Designing a nanobody against a Pseudonocardia glyoxalase-like protein

One proline stands out at this site. It ends a Pro-Gly-Pro-Pro run on the target, a glyoxalase-like domain-containing protein from Pseudonocardia, and the starting nanobody surrounds it with tyrosine, tryptophan and leucine side chains.

Target sequence: MLELDHLIAFLPGPPEPPDGLLLDDGTRHVGQGTRNRRIVFARHYVELLWIDEPEVERASGLGFAARCARTAYPFGIVLRGTLPEGRFRRYTVPNGPTLAVHEGDPDMPFLAVAELSDAQLTGLAHRPGPPHPGGATGIVATRLTGAVPPGPTLPGLSITPDGAPSLRLLLDSGPPLVLS

Starting nanobody: QVQLQESGGGLVQAGGSLRLSCAASGRTISGFSVGWYRQAPGKEREFVATIQSEGSKIYADSVKGRFTISRDNAKNTVYLQMNSLKPEDTAVYYCAAWRFSDPWPFGFLIDLLLYWGQGTQVTVSS

Folding the sequences together gives this model.
Amino acid sequence: MLELDHLIAFLPGPPEPPDGLLLDDGTRHVGQGTRNRRIVFARHYVELLWIDEPEVERASGLGFAARCARTAYPFGIVLRGTLPEGRFRRYTVPNGPTLAVHEGDPDMPFLAVAELSDAQLTGLAHRPGPPHPGGATGIVATRLTGAVPPGPTLPGLSITPDGAPSLRLLLDSGPPLVLS
Amino acid sequence: QVQLQESGGGLVQAGGSLRLSCAASGRTISGFSVGWYRQAPGKEREFVATIQSEGSKIYADSVKGRFTISRDNAKNTVYLQMNSLKPEDTAVYYCAAWRFSDPWPFGFLIDLLLYWGQGTQVTVSS
Repeated sequence: MLELDHLIAFLPGPPEPPDGLLLDDGTRHVGQGTRNRRIVFARHYVELLWIDEPEVERASGLGFAARCARTAYPFGIVLRGTLPEGRFRRYTVPNGPTLAVHEGDPDMPFLAVAELSDAQLTGLAHRPGPPHPGGATGIVATRLTGAVPPGPTLPGLSITPDGAPSLRLLLDSGPPLVLS
Repeated sequence: QVQLQESGGGLVQAGGSLRLSCAASGRTISGFSVGWYRQAPGKEREFVATIQSEGSKIYADSVKGRFTISRDNAKNTVYLQMNSLKPEDTAVYYCAAWRFSDPWPFGFLIDLLLYWGQGTQVTVSS
């Protein structure tokens, strides 16, 4: 079983809250050289990420600086469940989990998998999201454009090479979230 | 556990003012974001205002300039000052308090503590 955990938008700097959505206070990934703020829903979130310490981030080997600068595709996908077929390497988030990071090209989305059993996935159910001003509680569909698909597919996730890079989220209430 | 109790609702003439209070008990809410929401009969609950844990304030367009949210951590209470009230402000007003925690090391998703009050009626007569 494999499902969406969260999406990543790689940004040039700290974000402003999108209309109708709350941002949390975020996390500083000291050992990764990045910071984030997140839009949190019941089963998923969107991580808005930027570089805080360029030398530390460069040493991580994740290539996030290029994505934040838009010389690589500026969005990412983190999945949870059974590791799909493909080439992956391990990366341990500082003070966080070990992820399987897809060894893909810069024109693909960043892709990582948190390996969880079906029992662990079932145990994640029933978490409410915050009461967003626009009323959204969940993501209905995700569309990434301008990207080479990395292989794994999920219901409600569309990745296509046409057009400019963008992330479009259809929410269960209110207007879609569009990041470009 | 947090319990939230709204007060300060009532009947008021158009153009009048009310001050709603959201008093928390059980634990301090100084690290929480707190929001006001309202629901009129036959309508969906809608956002009114939020004061985030770091102090920033967000207002619905329909109340901006008329309503002010504020926090008194010593009294463990959040307020909504409602001025220049209109009949369309008639609703049950609910407060909610929430706090995020990182899932690591204890979970994968970001955990949310979320509490709602029982609501207080505001009626604005024309």

That proline is the target's P131. Each chain is numbered sequentially, with no antibody numbering scheme. Every structure and every change in binding here is a prediction, and none is a measurement. All mutations are in the binder, and each mutant is built on and compared with the reference, meaning the best design so far.

1. True or false: A96R+W104L+F108Y weakens predicted binding? True, it becomes far weaker. All three positions lie in CDR3. In the reference, A96 has no steady partner on the target, W104 rests on target G96 and P97, and F108 lies against target D5, R80 and A114. The mutant cannot be placed reliably on the target, so there are no new contacts to read and no single mutation to blame.

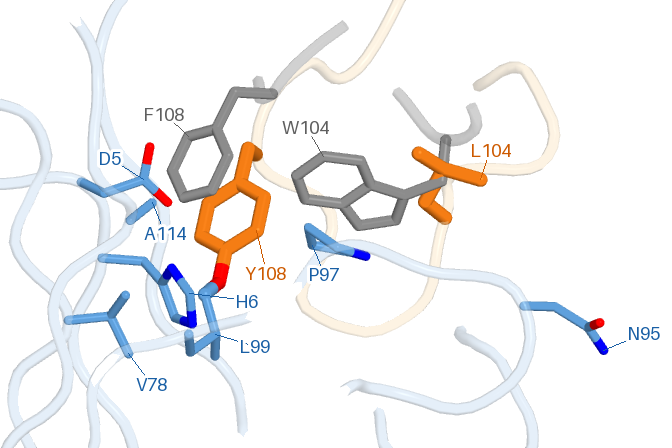
F108Y and W104L near target D5, P97, L99 and A114, with old side chains in gray, new ones in orange and target residues in blue. These views use one predicted model apiece and draw its polar contacts as dashes; the discussion ignores those that don't recur across predictions.

2. Is the nanobody expected to bind worse than the reference after A96Y+W98L+W104Y? Yes, much worse. Besides changing positions 96 and 104, this CDR3 mutant removes the broad ring that W98 lays against target L22, P130 and P131. No dependable binding arrangement emerges. Lost nonpolar contact is a plausible cause, but the mutations arrive together and their effects cannot be separated.

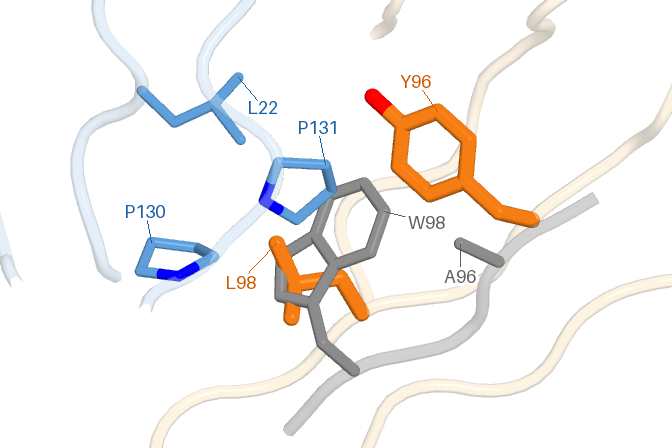
W98L and A96Y, shown with target L22, P130 and P131.

3. Is I110F an upgrade over the reference for predicted binding? No, it is a downgrade. I110 in CDR3 fits against R38, V40 and Y45 on the target's strands. Phenylalanine keeps V40 and Y45 but loses R38, and the binder changes position. The ring may be too bulky for a spot that accommodates a compact, branched side chain.

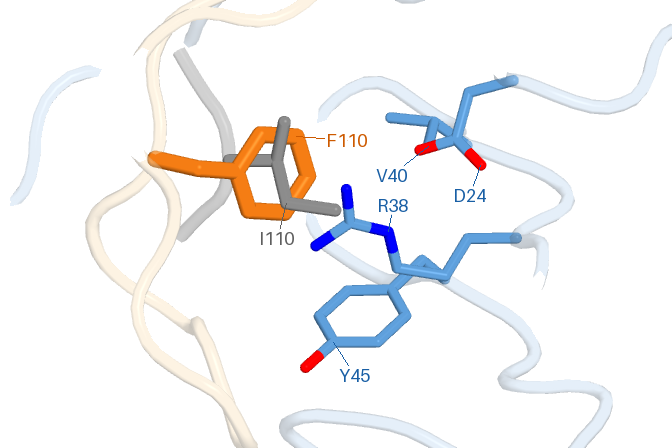
I110F beside target R38, V40 and Y45.

4. True or false: F108W makes the nanobody a weaker binder? False, its predicted binding hardly moves. The CDR3 phenylalanine sits against target D5, R80 and A114, whereas tryptophan only grazes D5 and R80. The larger ring makes looser contact at no clear cost, which suggests that close packing here contributes little. F108 stays.

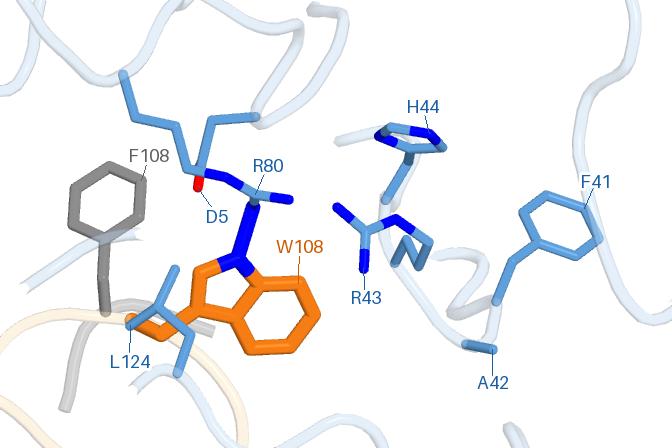
F108W with target D5, F41, R80 and L124.

5. Does L109P leave a worse binder than the reference? No, it is predicted to bind about the same. L109 in CDR3 only brushes target D5, R80, L124 and R127, and proline makes similarly faint contact with target A42, R80, A125 and H126. There seems to be little packing to lose, and the loop apparently accepts proline's restricted backbone. The mutation is not kept.

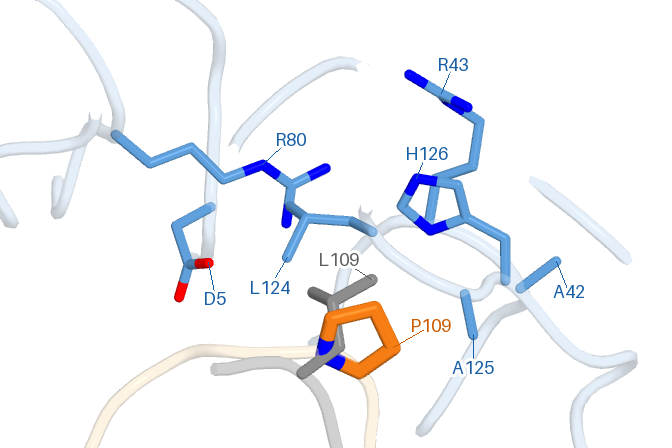
L109P among target D5, A42, R80, L124, A125 and H126.

6. Is W98V a step up from the reference? No, it is a large step down in predicted binding. With valine in place of the tryptophan that covers target L22, P130 and P131, the binder has no trustworthy placement. This time position 98 changes alone. Aromatic faces stack well against proline rings, and valine is probably too small to span that surface.

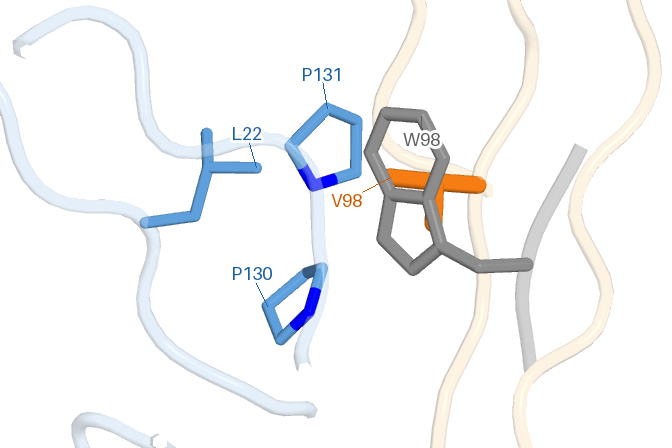
W98V next to target L22, P130 and P131.

7. True or false: L112I loosens the binder's predicted hold on the target? False, the hold becomes stronger. Both side chains at this CDR3 position lie against target G129 and P130, so the contacts do not explain the gain. Isoleucine branches closer to the backbone, which might improve the fit or steady the loop. L112I is carried forward in the new reference.

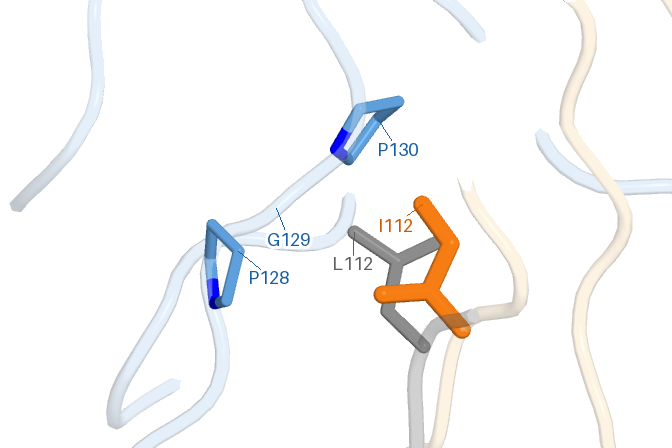
L112I alongside target P128, G129 and P130.

8. Is the binder worse after Q52H than the reference is? Yes, it is predicted to bind worse. Q52 in CDR2 lightly touches target L22, L23 and R37, and histidine retains only the slight contact with L22. The binder's neighboring S53 also loses its hydrogen bond to target D25. A stiffer ring may disturb how CDR2 meets the target, so even a lightly engaged residue can matter.

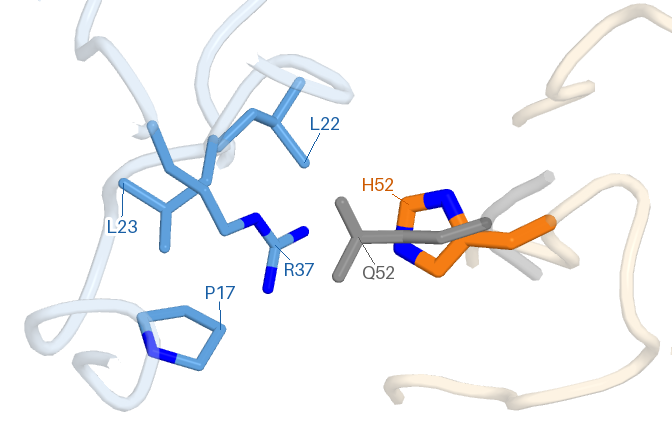
Q52H with target P17, L22, L23 and R37.

9. Is E54G+I110P+D111R an upgrade over the reference? No, for predicted binding it is a sideways move. In CDR2, glycine gives up the salt bridge that E54 makes with target R37. In CDR3, arginine trades the salt bridge between D111 and target R127 for a glancing contact. Proline at 110 still fits against target R38, V40 and Y45, and binder L109 gains packing with target H44. Either the salt bridges are worth little or other changes offset their loss. The reference stands.

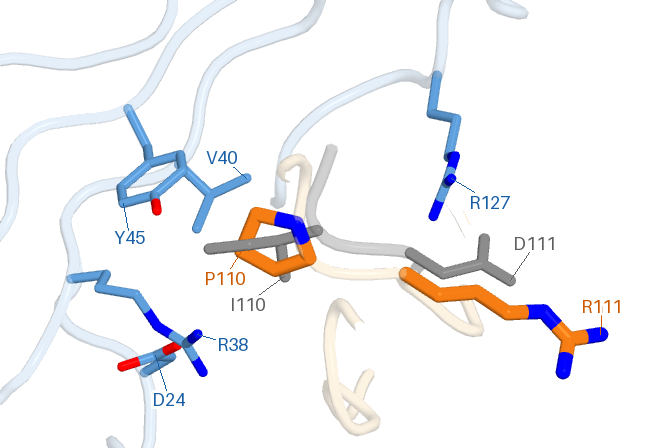
I110P and D111R near target R38, V40, Y45 and R127.

10. True or false: S53R+W98M+W104L gives a weaker binder? True, it is predicted to be far weaker. In the reference, S53 in CDR2 hydrogen bonds to target D25, W98 covers target L22, P130 and P131, and W104 now only skims target N95. The mutant yields no convincing complex. Losing W98 could be enough, given the result of W98V, though the other mutations may contribute.

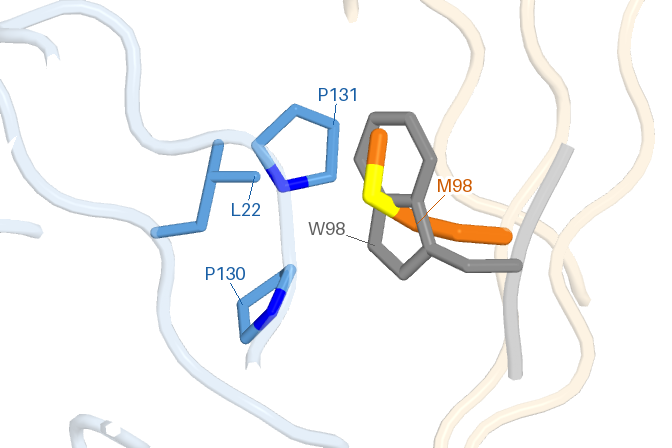
W98M beside target L22, P130 and P131.

11. Does the nanobody bind worse than the reference with L114M? Yes, its computed binding is worse. Methionine at this CDR3 position meets target P131 just as leucine does, so the local contacts offer no explanation. Elsewhere, binder E54 ends up near target D25, and repulsion between these negative charges may account for some of the loss.

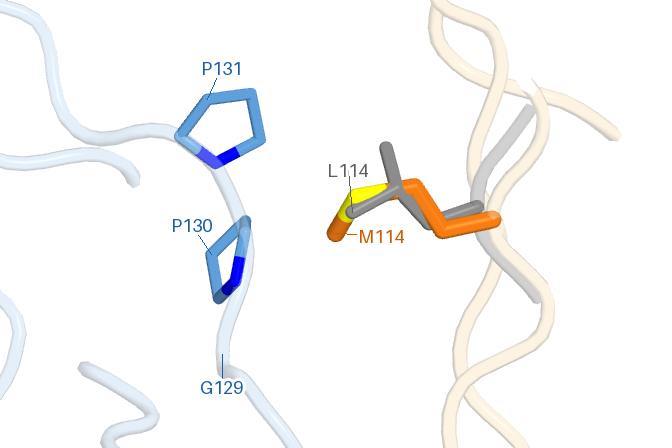
L114M with target G129, P130 and P131.

12. Is I112P an improvement on the reference? No, it is a steep downgrade in predicted binding. Proline leaves target G129 and P130 for R127, and the binder shifts. Its F100 moves from target D24 and V40 to G129, its F108 loses target A114, and its E54 approaches the like charge of target D25. Such widespread changes suggest that proline here bends CDR3 out of a useful shape.

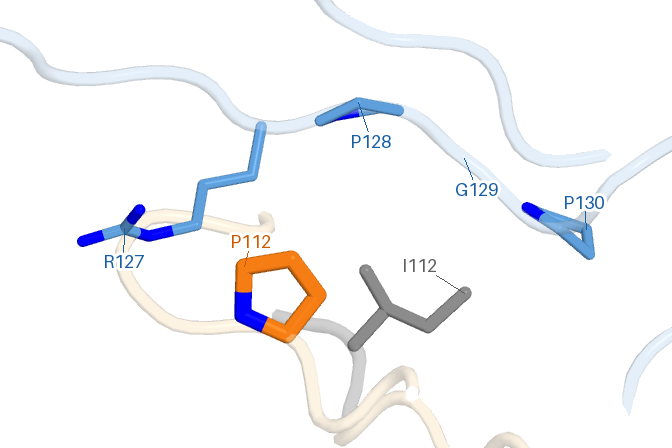
I112P along target R127, P128, G129 and P130.

13. True or false: D111T weakens the binder? False, predicted binding barely shifts. D111 lies against target R127 and forms a salt bridge with it, while neutral threonine scarcely reaches it. Binder F108 also loses contact with target L116. Salt bridges often give little net benefit because their charges interact well with water when apart, and that may be the case here. D111 stays.

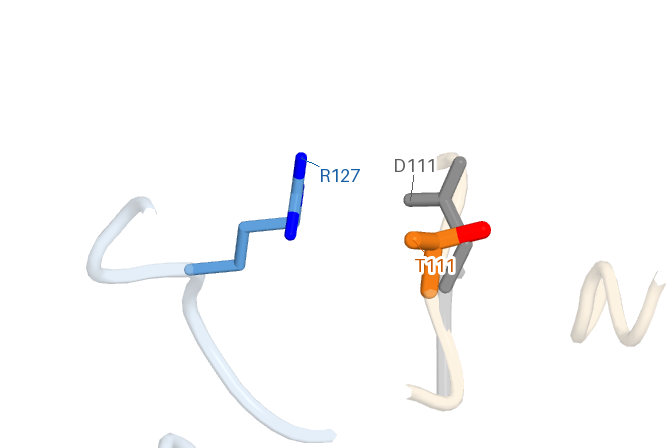
D111T beside target R127.

14. Is the binder worse than the reference after W98E? Yes, it is predicted to bind far worse. Glutamate puts a negative charge where tryptophan meets the nonpolar L22, P130 and P131 of the target, and no reliable bound structure results. Since nonpolar valine also fares badly, the loss of the large ring is a likelier common cause than charge.

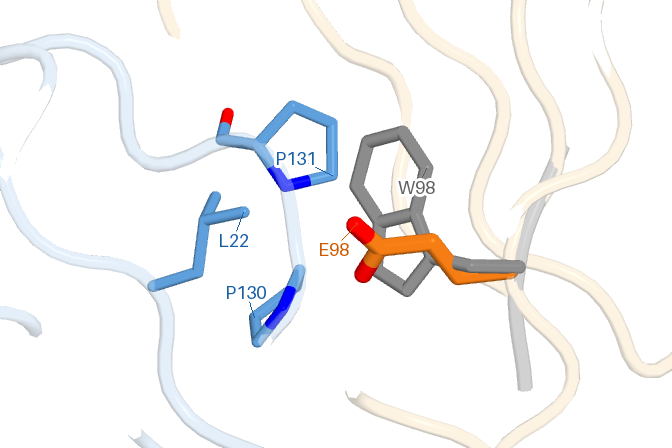
W98E laid onto the reference's pose, with target L22, P130 and P131.

15. Is D111P an upgrade over the reference? No, predicted binding stays about level. Proline gives up the salt bridge and keeps only a faint touch on target R127. Threonine and, in a combined mutant, arginine behave similarly, so this position appears to need neither a negative charge nor a particular shape. The reference is unchanged.

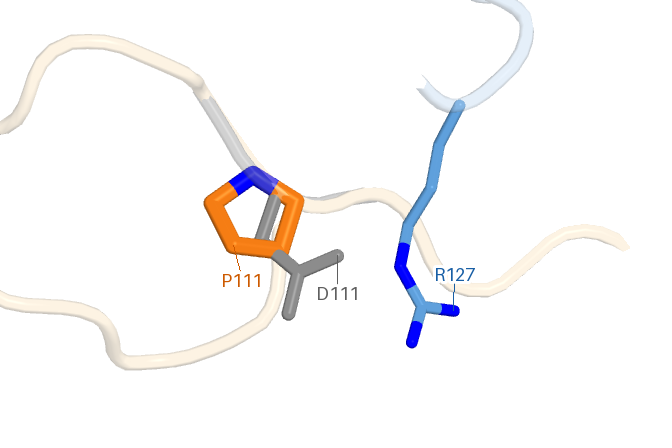
D111P next to target R127.

16. True or false: F100V makes the nanobody a weaker binder? False, it is predicted to become stronger. F100 in CDR3 contacts target D24, V40 and P130, while valine contacts D24 and R38 as the binder resettles. Binder Q52 gains a hydrogen bond to the backbone of target L23, and W98 gains target L23 and D24 while leaving P131. Binder F108 loses target L116, and I110 loses target R38. The smaller side chain may let the binder sit better against the target's L23 and D24. F100V joins L112I in the reference.

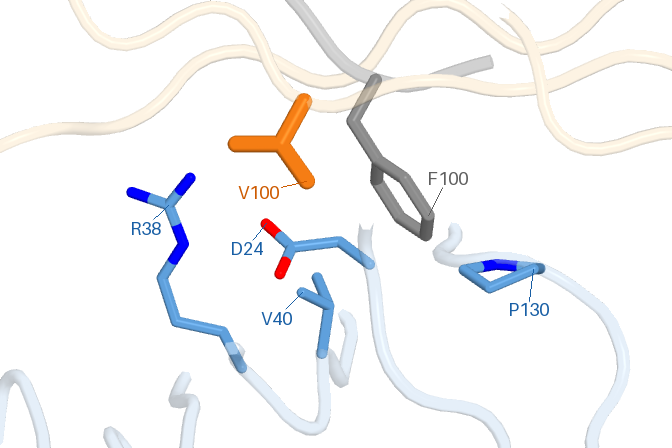
F100V among target D24, R38, V40 and P130.

17. Does E54R+I58Q+L114F leave a worse binder than the reference? No, it is predicted to bind better. In CDR2, E54 only brushes target D25, whereas arginine lies against it and forms hydrogen bonds involving both backbones, despite the nearby positive charge of target R35. Glutamine at 58 firms up isoleucine's faint contacts with target P17 and L22 and hydrogen bonds to the backbone of target L21 and L23. In CDR3, L114 by now merely grazes target P128 and G129, while phenylalanine covers G129, P130 and P131. Binder F47 gains target L22, and Q52 settles against target D24 and D25. In exchange, Q52 and S53 lose their hydrogen bonds to the target, and W98 loses target L23. Each mutation makes chemical sense, but none is tested alone, so the credit goes to the set. All three are kept.

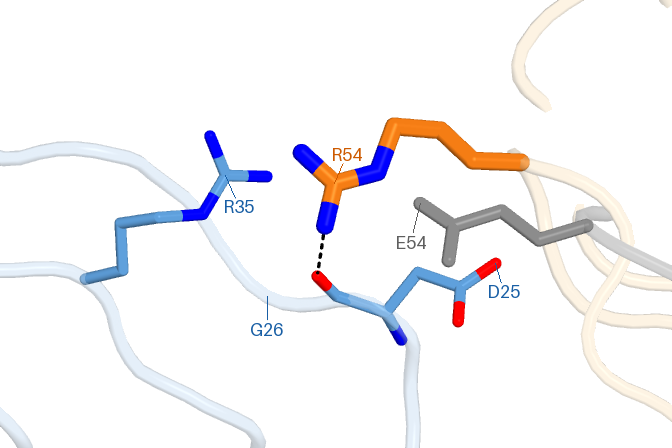
E54R with target D25, G26 and R35.

The best design overall carries E54R+I58Q+F100V+L112I+L114F. It is predicted to bind far better than the starting nanobody, and its interface is modelled with confidence.

Final nanobody: QVQLQESGGGLVQAGGSLRLSCAASGRTISGFSVGWYRQAPGKEREFVATIQSRGSKQYADSVKGRFTISRDNAKNTVYLQMNSLKPEDTAVYYCAAWRVSDPWPFGFLIDILFYWGQGTQVTVSS

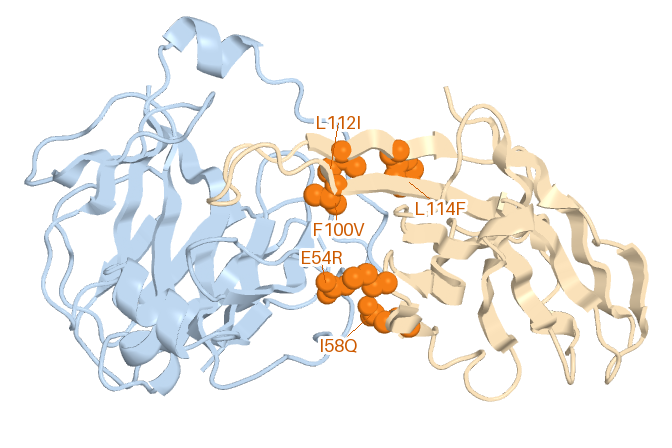
The whole final complex, with the target in pale blue, the binder in pale orange and the side chains that differ from the start as orange spheres.

The predictions favor a binder that covers the target's L22 and its G129 to P133 stretch with broad nonpolar side chains. Binder W98 is the clearest requirement, since every mutant that replaces it fares far worse. Isoleucine is the best residue tried at binder position 112, and phenylalanine at 114 belongs to a favorable combination. The binder's framework completes this surface, with Y37 and W116 on target P131 and F47 on target L22 and P133.

Against the target's R38, V40 and Y45, the predictions favor compact side chains, namely valine at binder position 100 and isoleucine at 110, alongside an untested salt bridge from binder D102 to target R38. Along the target's L21 to D25, they favor CDR2 residues that can both pack and hydrogen bond, such as R54 and Q58, although these are tested only together with F114.

Binder positions 108, 109 and 111 accept the single mutations tried, with no predicted gain. The changes to avoid in the binder are any of the tested replacements of W98, proline at 112, phenylalanine at 110, histidine at 52 and methionine at 114.